The target is the GlcG protein, or possibly a single domain of it. The site in question combines a helix near the end of its chain with a neighbouring strand and several loops.

Target sequence: MQTTLNLGEAEARLAIDACVHALKTRGKAGVVAVGDSHGELLALWRTDGCALPPIVIAQNKVYTAARVRGPSGDLGRAAQIDGSDVHYHGDARYVGWDGGAPVIYNGQCIGAVAVSGLSGVEDLEIAHIGITAILNSLDA

The binder is an antibody Fv, which starts as: VH: EVQLQQSGAELVKPGASVKLSCTASGFKKPYRNMHWVKQRPEQGLEWIGRIFTLLDESKYDPKFQGKATITADTSSNTAYLQLSSLTSEDTAVYYCARLYGDSYWGQGTTLTVSS VL: DIVLTQSQKFMSTSVGDRVSVTCKASQNVYFDLAWYQQKPGQSPKALIYSATQRASGVPDRFTGSGSGTDFTLTISNVQSEDLAEYFCQQDYSYPYTFGGGTKLEIK

The two are predicted to dock like this:
């Protein structure tokens, strides 16, 4: 029998608020997703002016980051290097694009945050702002 | 005002043990992690380890396993660093710290190991 | 263990100048890097966390940049009170590690 730590709704709200504030301050539109340690959805926020594909993509970035315990873009880079395909997992929820990252607390993945709708670099940067808000709240 | 208050300076002989303390006050939430850091002029800052109070779990740099023991008393909001089998290499300033975000550091405890 | 290298041990500058302190990690730490200031006789104080996020109460003349393995702390409009040693620290994986430090002298 094991016990694990997971993000709750309070942590998810903090990440959403921080990421959405960053999007608005930069004059950008996007989708922010927060998931638990298994990559299951806790919160989703779509700003006005965002295209539709990011809605699913942000959720898949959270799923991927939590399951692989690393940035979602690392999965895609690895597939390109070895000539494989992210779809070989047999799970359509995996995605190989940057913008999702795990929340690592005391060396363990307790959830994930992702952004979609911008470049992969900027998506990931904003996701880390959300992760920072969560981690700061846990030890503040 | 938030504060980490450390125990006073120690002068001890080689081979002895010492237990340093760090008490947190003024924080909105009880600490969950307390870190211990060693500082020597030529060696810089070295992370010793941390206690995670929710699970009563300690994690150490391998260099300090067997040397350091980190414990906590959550009822008094106090963390402890015990150092055993002291040598001259243990002469240093020891800090307790909450390391993420704004971070908070104690004032430091000077330990001198001398015959 | 992740080694953080601050290649400049000492730097000298003048009030009003711009100075950059560098930190190189031996492996990818993504954004999990902090910068600390330690003034003579004092405990360390956080300046930057998560590579780019300024800690509360830190003047905006302190900025952090970089990700992955190469990180920079930039101090613009240096003030006399910036006389200190500056350390980077990674919190990506255990054991947490610190850079060797850079001492900033102000003339």
């Amino acid at each position: 029998m094991q016990t694990t730590l997971n993000l709750g709704e309070a942590e998810a709200r903090l990440a959403i608020d921080a990421c959405v504030h960053a999007l608005k301050t930069r004059g950008k539109a996007g989708v922010v997703a927060v998931g638990d340690s298994h990559g299951e959805l806790l919160a989703l926020w779509r700003t006005d002016g965002c295209a539709l594909p990011p809605i699913v993509i942000a959720q898949n970035k959270v799923y991927t980051a939590a399951r692989v315990r690393g940035p979602s873009g690392d999965l895609g880079r690895a597939a390109q290097i070895d000539g494989s395909d992210v779809h070989y997992h047999g799970d359509a929820r995996y995605v190989g694009w940057d913008g999702g990252a795990p929340v690592i607390y005391n060396g363990q993945c307790i959830g994930a945050v992702a952004v979609s709708g911008l470049s992969g670099v900027e998506d990931l940067e904003i996701a880390h702002i959300g992760i920072t808000a969560i981690l700061n709240s846990l030890d503040a | 005002e938030v504060q980490l208050q450390q125990s006073g300076a120690e002068l001890v002989k080689p081979g002895a043990s010492v237990k340093l303390s760090c008490t947190a006050s003024g924080f909105k939430k009880p600490y969950r992690n307390m870190h211990w850091v060693k500082q020597r002029p030529e060696q810089g800052l070295e992370w010793i380890g941390r206690i995670f109070t929710l699970l009563d779990e300690s994690k150490y740099d391998p260099k300090f396993q067997g040397k350091a023991t980190i414990t906590a008393d959550t009822s008094s909001n106090t963390a402890y660093l015990q150092l055993s089998s002291l040598t001259s290499e243990d002469t240093a300033v020891y800090y307790c710290a909450r390391l993420y975000g704004d971070s908070y550091w104690g004032q430091g405890t000077t330990l001198t190991v001398s015959s | 263990d992740i080694v953080l290298t601050q290649s400049q041990k000492f730097m000298s500058t003048s009030v009003g100048d711009r100075v950059s302190v560098t930190c190189k990690a031996s492996q990818n730490v993504y954004f999990d890097l902090a910068w600390y200031q330690q003034k003579p006789g004092q405990s360390p104080k956080a300046l930057i966390y998560s590579a780019t996020q300024r800690a509360s109460g830190v003047p905006d003349r302190f900025t952090g940049s970089g990700s992955g393995t190469d990180f920079t702390l930039t101090i613009s409009n240096v003030q006399s009170e910036d006389l200190a040693e500056y350390f980077c620290q990674q919190d990506y994986s255990y054991p947490y590690t610190f850079g060797g430090g850079t001492k900033l002298e102000i003339k």

Every structure and outcome here is a computed view of the interface, and none is a laboratory measurement. Numbering runs sequentially along each chain rather than by an antibody scheme. Binder residues are marked heavy or light, and all others belong to the target. Each variant is built on, and compared with, the best design so far, the incumbent.

Heavy Arg98, in CDR-H3, hydrogen-bonds to the backbone of target Asp139. With heavy Arg98Leu, does the binder become less sticky toward the target?

Prediction: Yes, less sticky, so the starting design stays. Leucine only grazes Ala140, and new packing elsewhere, including heavy Phe27 and heavy Lys29 against Ala140, does not compensate. A greasy side chain may be a poor match for this polar spot.

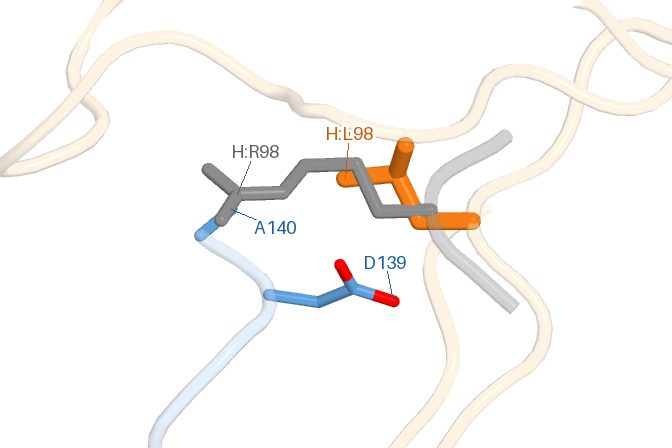
Heavy Arg98Leu, with the old side chain in gray, the new one in orange, and target Asp139 and Ala140 in blue. Each close-up shows one of several predicted models, with close polar atoms joined by dashes; the text goes by what most predictions agree on, which may be fewer bonds.

Light Ser50, in CDR-L2, hydrogen-bonds to Thr132 on the target helix. Is the interaction likely to be reinforced by light Ser50Gln?

Prediction: Yes, likely reinforced, and this variant becomes the incumbent. Glutamine hydrogen-bonds to His128 and rests against Leu135, probably because its extra length reaches farther along the helix. Other contacts shift too: heavy Tyr100 and light Tyr92 gain hydrogen bonds to Asn136 and Arg69, respectively, while heavy Asn33 loses its bond to Asp139.

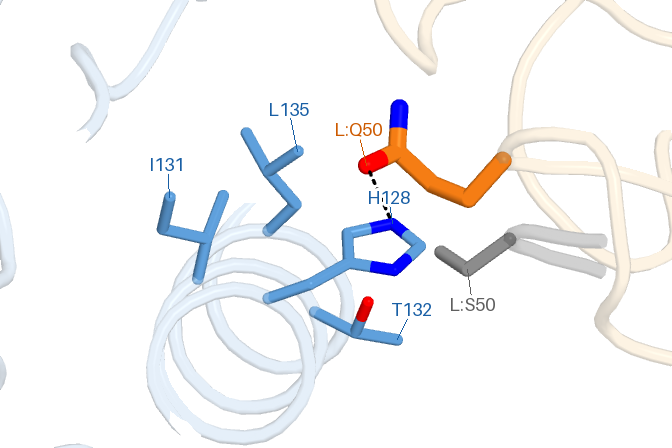
Light Ser50Gln beside target His128, Ile131, Thr132 and Leu135.

Heavy Phe52, in CDR-H2, lies against Leu5 and Tyr105. Light Tyr94, in CDR-L3, touches Asn106 and Gly107 and bonds to the Asn106 backbone. Does heavy Phe52Asn + light Tyr94Met leave binding unchanged?

Prediction: No, binding goes down sharply, and the pair is dropped. The binder cannot be placed reliably, so there are no new contacts to read. Removing both rings plausibly costs an anchor, but we cannot divide the blame.

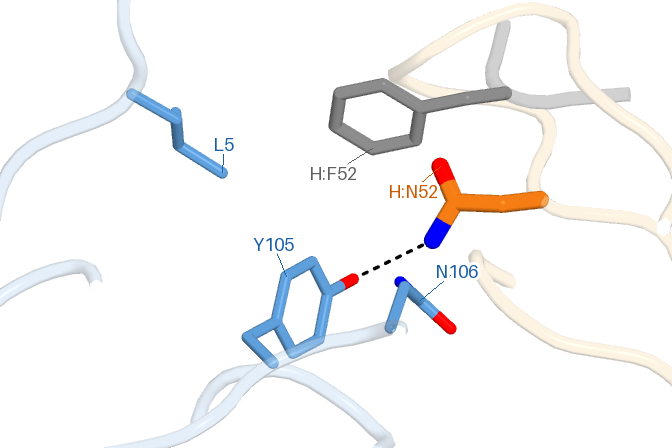
Heavy Phe52Asn with target Leu5, Tyr105 and Asn106.

Light Tyr96, in CDR-L3, just brushes Asn106 and Gly107. Can you tell me whether light Tyr96Trp loses or gains affinity relative to the incumbent?

Prediction: It loses affinity and is set aside. Tryptophan finds no lasting contact, and the hydrogen bonds from heavy Tyr100 to Asn136 and light Tyr92 to Arg69 disappear. The larger ring may push neighbouring loops out of position.

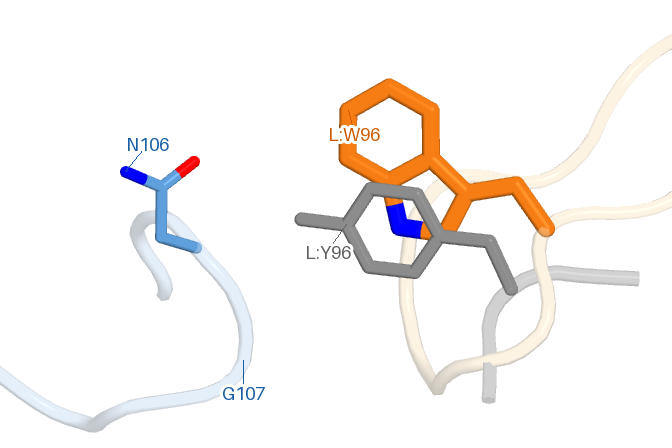
Light Tyr96Trp with target Asn106 and Gly107.

Light Gln53, in CDR-L2, leans on Thr132. With light Gln53Phe, does the binder become less sticky?

Prediction: No, it becomes stickier, and the mutation is carried forward. Phenylalanine covers His128 and Ile129 as well as Thr132. These residues share a face of the helix, which a broad nonpolar ring probably buries better than an amide can.

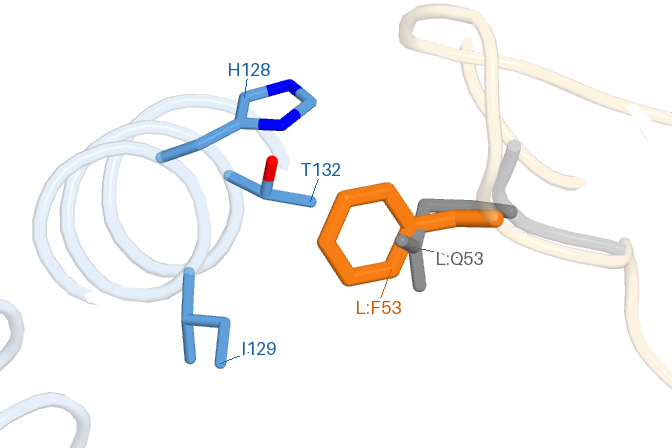
Light Gln53Phe beside target His128, Ile129 and Thr132.

In CDR-L1, light Tyr30 sits against Gly70 and Pro71, while light Asp32 scarcely reaches Ile104. Is the interaction likely to be reinforced by light Tyr30Leu + light Asp32Asn?

Prediction: Yes, likely reinforced, and both mutations join the incumbent. Leucine keeps the loop contacts and adds Pro102, while asparagine remains at the fringe of Ile104. Leucine may fit better between the prolines, and removing a charge near a nonpolar residue may help, but neither change is tested alone.

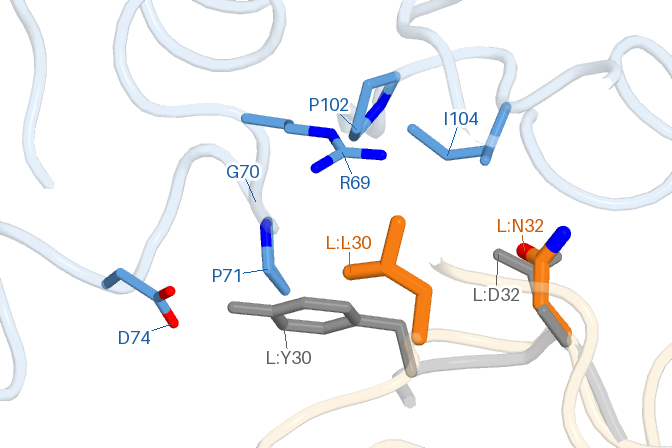
Light Tyr30Leu + light Asp32Asn with target Arg69, Gly70, Pro71, Asp74, Pro102 and Ile104.

Heavy Phe52 still meets Leu5 and Tyr105. Heavy Tyr100, in CDR-H3, lies across Leu135, Asn136 and Asp139 and hydrogen-bonds to Asn136. Does heavy Phe52Ser + heavy Tyr100Arg leave binding unchanged?

Prediction: No, binding falls steeply, and the incumbent stands. Serine makes no stable contact. Arginine touches Tyr105 and Leu135, bonds to Asn106 and forms a salt bridge with Asp139. Even that attractive charge pair apparently cannot repay the combined loss of the rings.

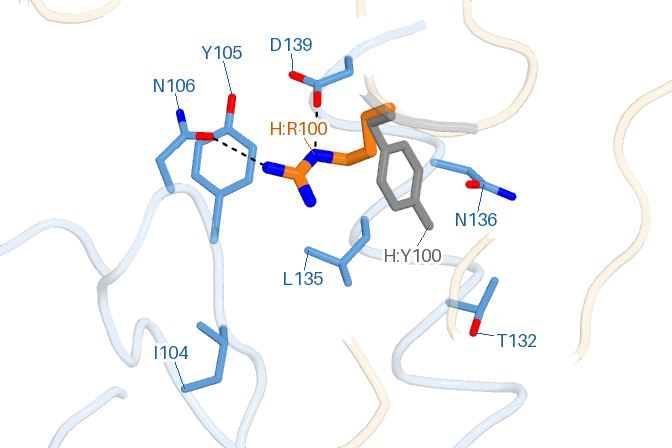
Heavy Tyr100Arg amid target residues including Tyr105, Asn106, Leu135, Asn136 and Asp139.

Heavy Arg50, in CDR-H2, makes only glancing contact with Asn106. Does heavy Arg50Tyr lose or gain affinity?

Prediction: Neither, to any clear degree, so arginine stays. Tyrosine settles against Asn106, but the closer contact seems to add little.

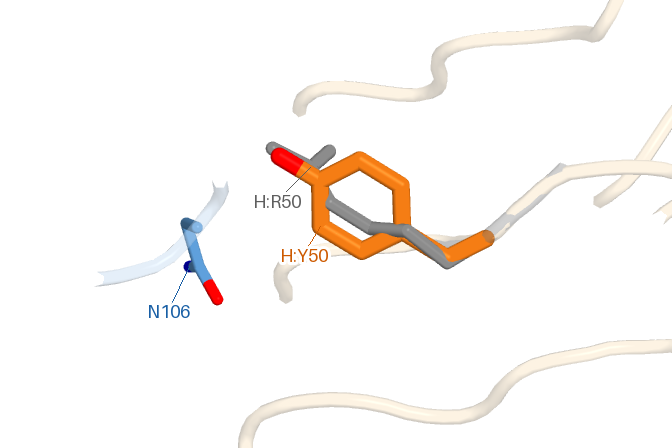
Heavy Arg50Tyr with target Asn106.

Consider the same arginine at the edge of Asn106. With heavy Arg50Gly, does the binder become less sticky?

Prediction: Yes, far less sticky, and the variant is discarded. Glycine has no lasting target contact, and heavy Phe52 loses its hold on Leu5. Since tyrosine is tolerated here, bulk probably matters more than charge, perhaps by bracing the nearby ring or keeping the loop from flexing.

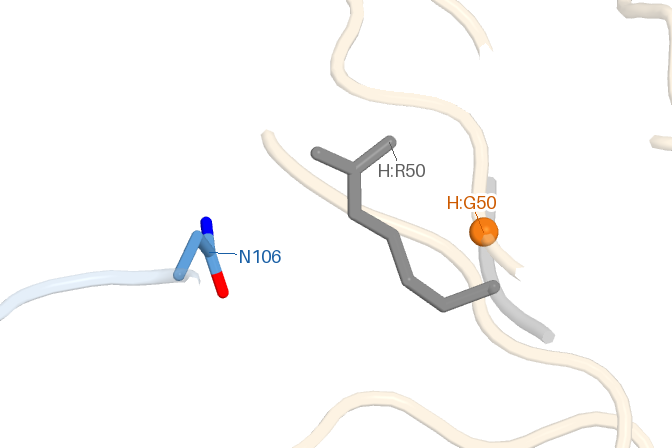
Heavy Arg50Gly with target Asn106.

Heavy Arg98 bonds to the Asp139 backbone, and light Phe31, in CDR-L1, rests on Leu124 and His128. Is the interaction likely to be reinforced by heavy Arg98Asn + light Phe31Gln?

Prediction: No, likely left about as is, and neither is kept. Asparagine makes no steady contact, though heavy Phe27 picks up Ala140. Glutamine gives up Leu124 but touches and hydrogen-bonds to His128. Gains and losses may cancel, and the arginine's bond appears dispensable in this combination.

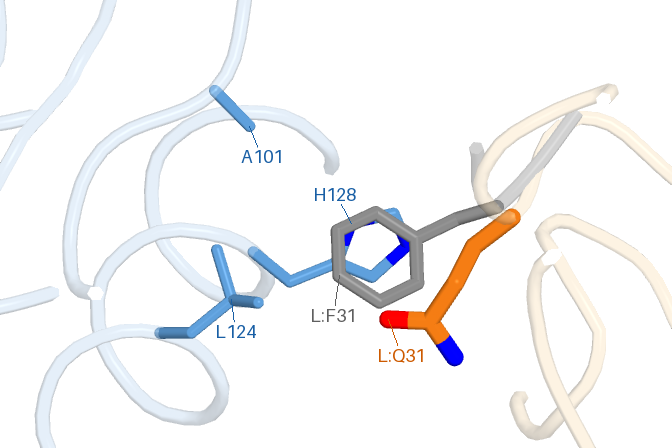
Light Phe31Gln with target Ala101, Leu124 and His128.

Light Tyr92, in CDR-L3, presses against Arg69 and Ile104, and its hydrogen bonding with Arg69 involves the backbone on each side. Does light Tyr92Ile leave binding unchanged?

Prediction: Yes, essentially unchanged, so tyrosine remains. Isoleucine keeps Ile104 and lets go of Arg69, while heavy Arg98 gains a bond to the Ala140 backbone. The Arg69 bonds may be worth less than they appear, since water can also satisfy exposed polar groups.

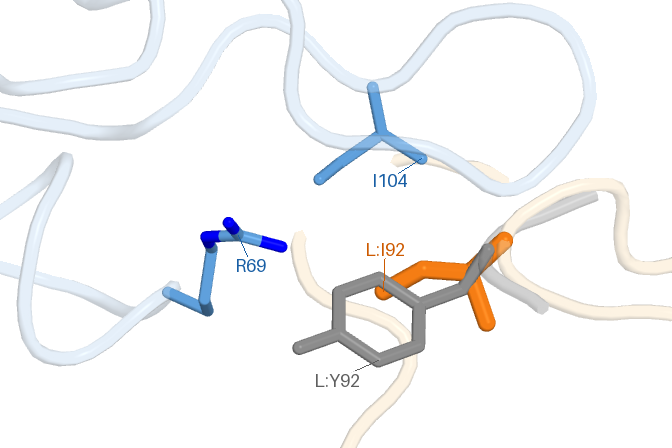
Light Tyr92Ile with target Arg69 and Ile104.

Light Leu30 nestles among Gly70, Pro71 and Pro102. Would you say light Leu30Ile loses or gains affinity?

Prediction: Neither gain nor loss to speak of, and leucine is retained. Isoleucine touches the same residues, suggesting that this patch accepts either branching pattern.

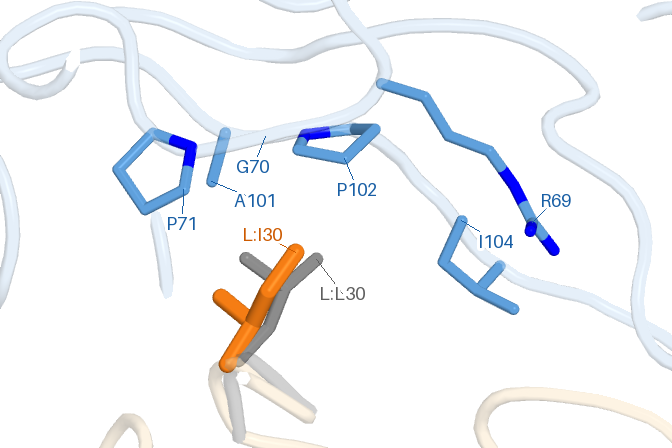
Light Leu30Ile with target residues including Gly70, Pro71 and Pro102.

Return to light Tyr92 and its contacts with Arg69 and Ile104. With light Tyr92Ser, does the binder become less sticky?

Prediction: No, about equally sticky, and the incumbent holds. Serine merely skims Ile104 and Gly107. Together with the isoleucine variant, this suggests that a well-connected side chain can contribute little net benefit.

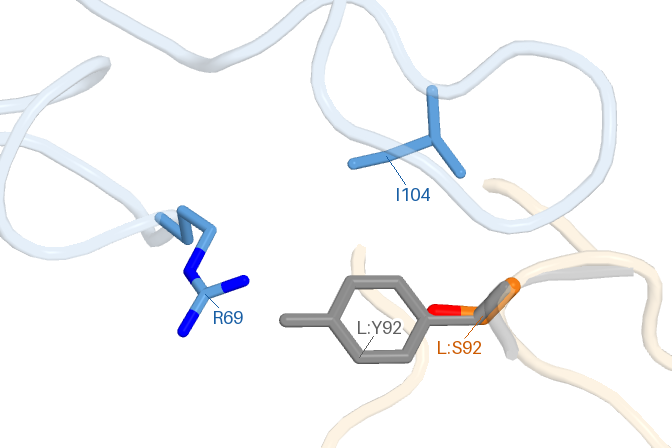
Light Tyr92Ser with target Arg69 and Ile104.

Next door, light Ser93 is in faint contact with Arg69 and Gly107. Is the interaction likely to be reinforced by light Ser93Phe?

Prediction: No, likely left much as it is, so serine stays. The ring lies against Arg69, and light Leu30 trades Gly70 for Ala101. Again, contact with Arg69 seems to buy little.

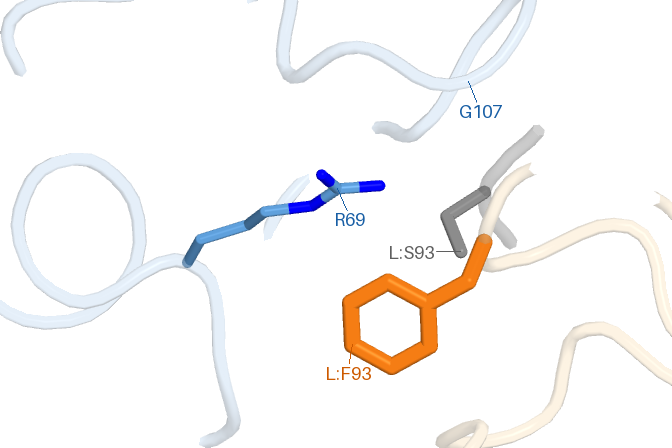
Light Ser93Phe with target Arg69 and Gly107.

Heavy Tyr100 spans Leu135, Asn136 and Asp139, bonding to Asn136. Does heavy Tyr100Asp leave binding unchanged?

Prediction: No, binding goes down, and the mutation is rejected. Aspartate touches Tyr105 but abandons Leu135 and Asn136, and it places a negative charge near Asp139. Lost packing and repulsion probably outweigh gains elsewhere, such as a bond from heavy Arg50 to Asn106.

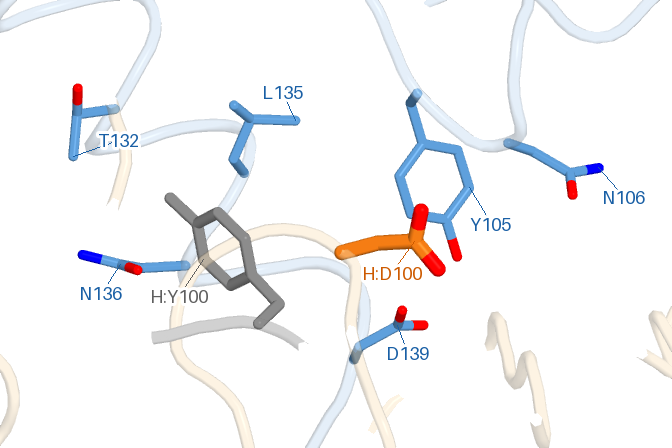
Heavy Tyr100Asp with target Tyr105, Asn106, Thr132, Leu135, Asn136 and Asp139.

Along the target helix, heavy Tyr100 covers Leu135, Asn136 and Asp139, and light Phe53 covers His128, Ile129 and Thr132. Does heavy Tyr100Lys + light Phe53Leu lose or gain affinity?

Prediction: It loses a great deal of affinity and is not adopted. Lysine contacts only Asp139, leucine hardly reaches His128 and Thr132, and hydrogen bonds from the light Gln50 backbone and from light Tyr92 vanish. Thinner coverage of the helix is the likely cause, though each mutation's share is unknown.

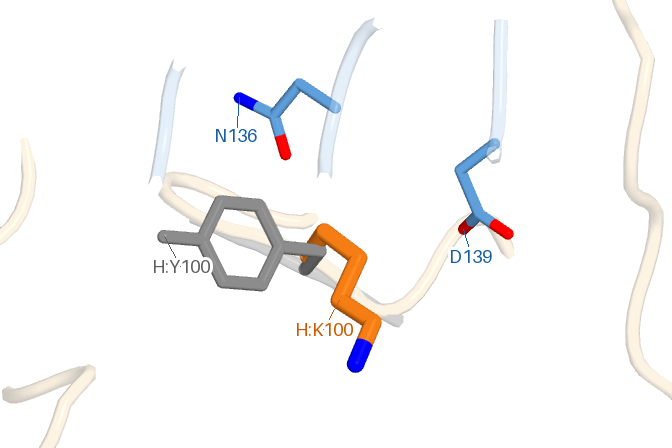
Heavy Tyr100Lys with target Asn136 and Asp139, the old binder overlaid on the new pose.

Heavy Tyr100 has those same helix contacts, while light Tyr94 leans on Asn106 and bonds to its backbone. With heavy Tyr100Trp + light Tyr94Glu, does the binder become less sticky?

Prediction: No, about equally sticky, and the incumbent is kept. Tryptophan preserves the packing with Leu135 and Asp139 and the bond to Asn136. Glutamate loses the backbone bond but still touches Asn106, which heavy Arg50 now meets more closely. Another aromatic that can donate a hydrogen bond seems able to stand in for heavy Tyr100, at least in this pairing.

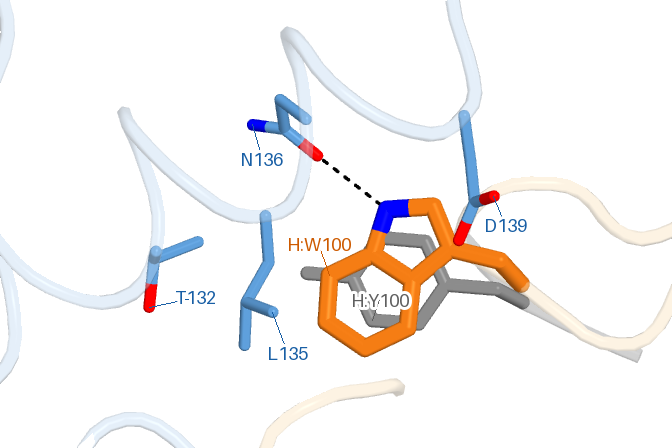
Heavy Tyr100Trp with target Thr132, Leu135, Asn136 and Asp139.

The best design overall carries light Tyr30Leu + light Asp32Asn + light Ser50Gln + light Gln53Phe, with the heavy chain unchanged. It is predicted to bind far better than the starting design, and its interface is modelled with confidence.

Final sequence: VH: EVQLQQSGAELVKPGASVKLSCTASGFKKPYRNMHWVKQRPEQGLEWIGRIFTLLDESKYDPKFQGKATITADTSSNTAYLQLSSLTSEDTAVYYCARLYGDSYWGQGTTLTVSS VL: DIVLTQSQKFMSTSVGDRVSVTCKASQNVLFNLAWYQQKPGQSPKALIYQATFRASGVPDRFTGSGSGTDFTLTISNVQSEDLAEYFCQQDYSYPYTFGGGTKLEIK

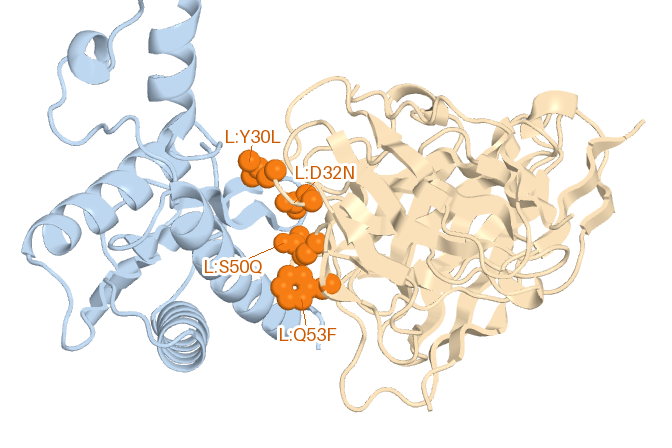
The whole final complex, with the target in pale blue, the binder in pale orange, and side chains that differ from the start as orange spheres.

So what does this target want from a binder? The predictions favor broad coverage of the helix from His128 to Asp139: a long polar glutamine at light 50, a phenylalanine at light 53, and a hydrogen-bonding aromatic at heavy 100. Near Pro71 and Pro102 they favor leucine or isoleucine at light 30, accompanied by a neutral asparagine at light 32. Against Leu5 and Tyr105 they favor keeping heavy Phe52, although it is only ever changed alongside another residue, with a bulky neighbour at heavy 50. Heavy Asn33 and light Tyr94 supply hydrogen bonds around Asn106, while light 92 and light 93 appear tolerant of change.

The predictions argue against glycine at heavy 50, leucine at heavy 98, tryptophan at light 96 and aspartate at heavy 100. Positive charges at heavy 100 also fare badly, though only in variants that remove another ring as well. Above all, they favor preserving the aromatic packing at heavy 52, heavy 100 and light 53 over trading it for a promising charge pair.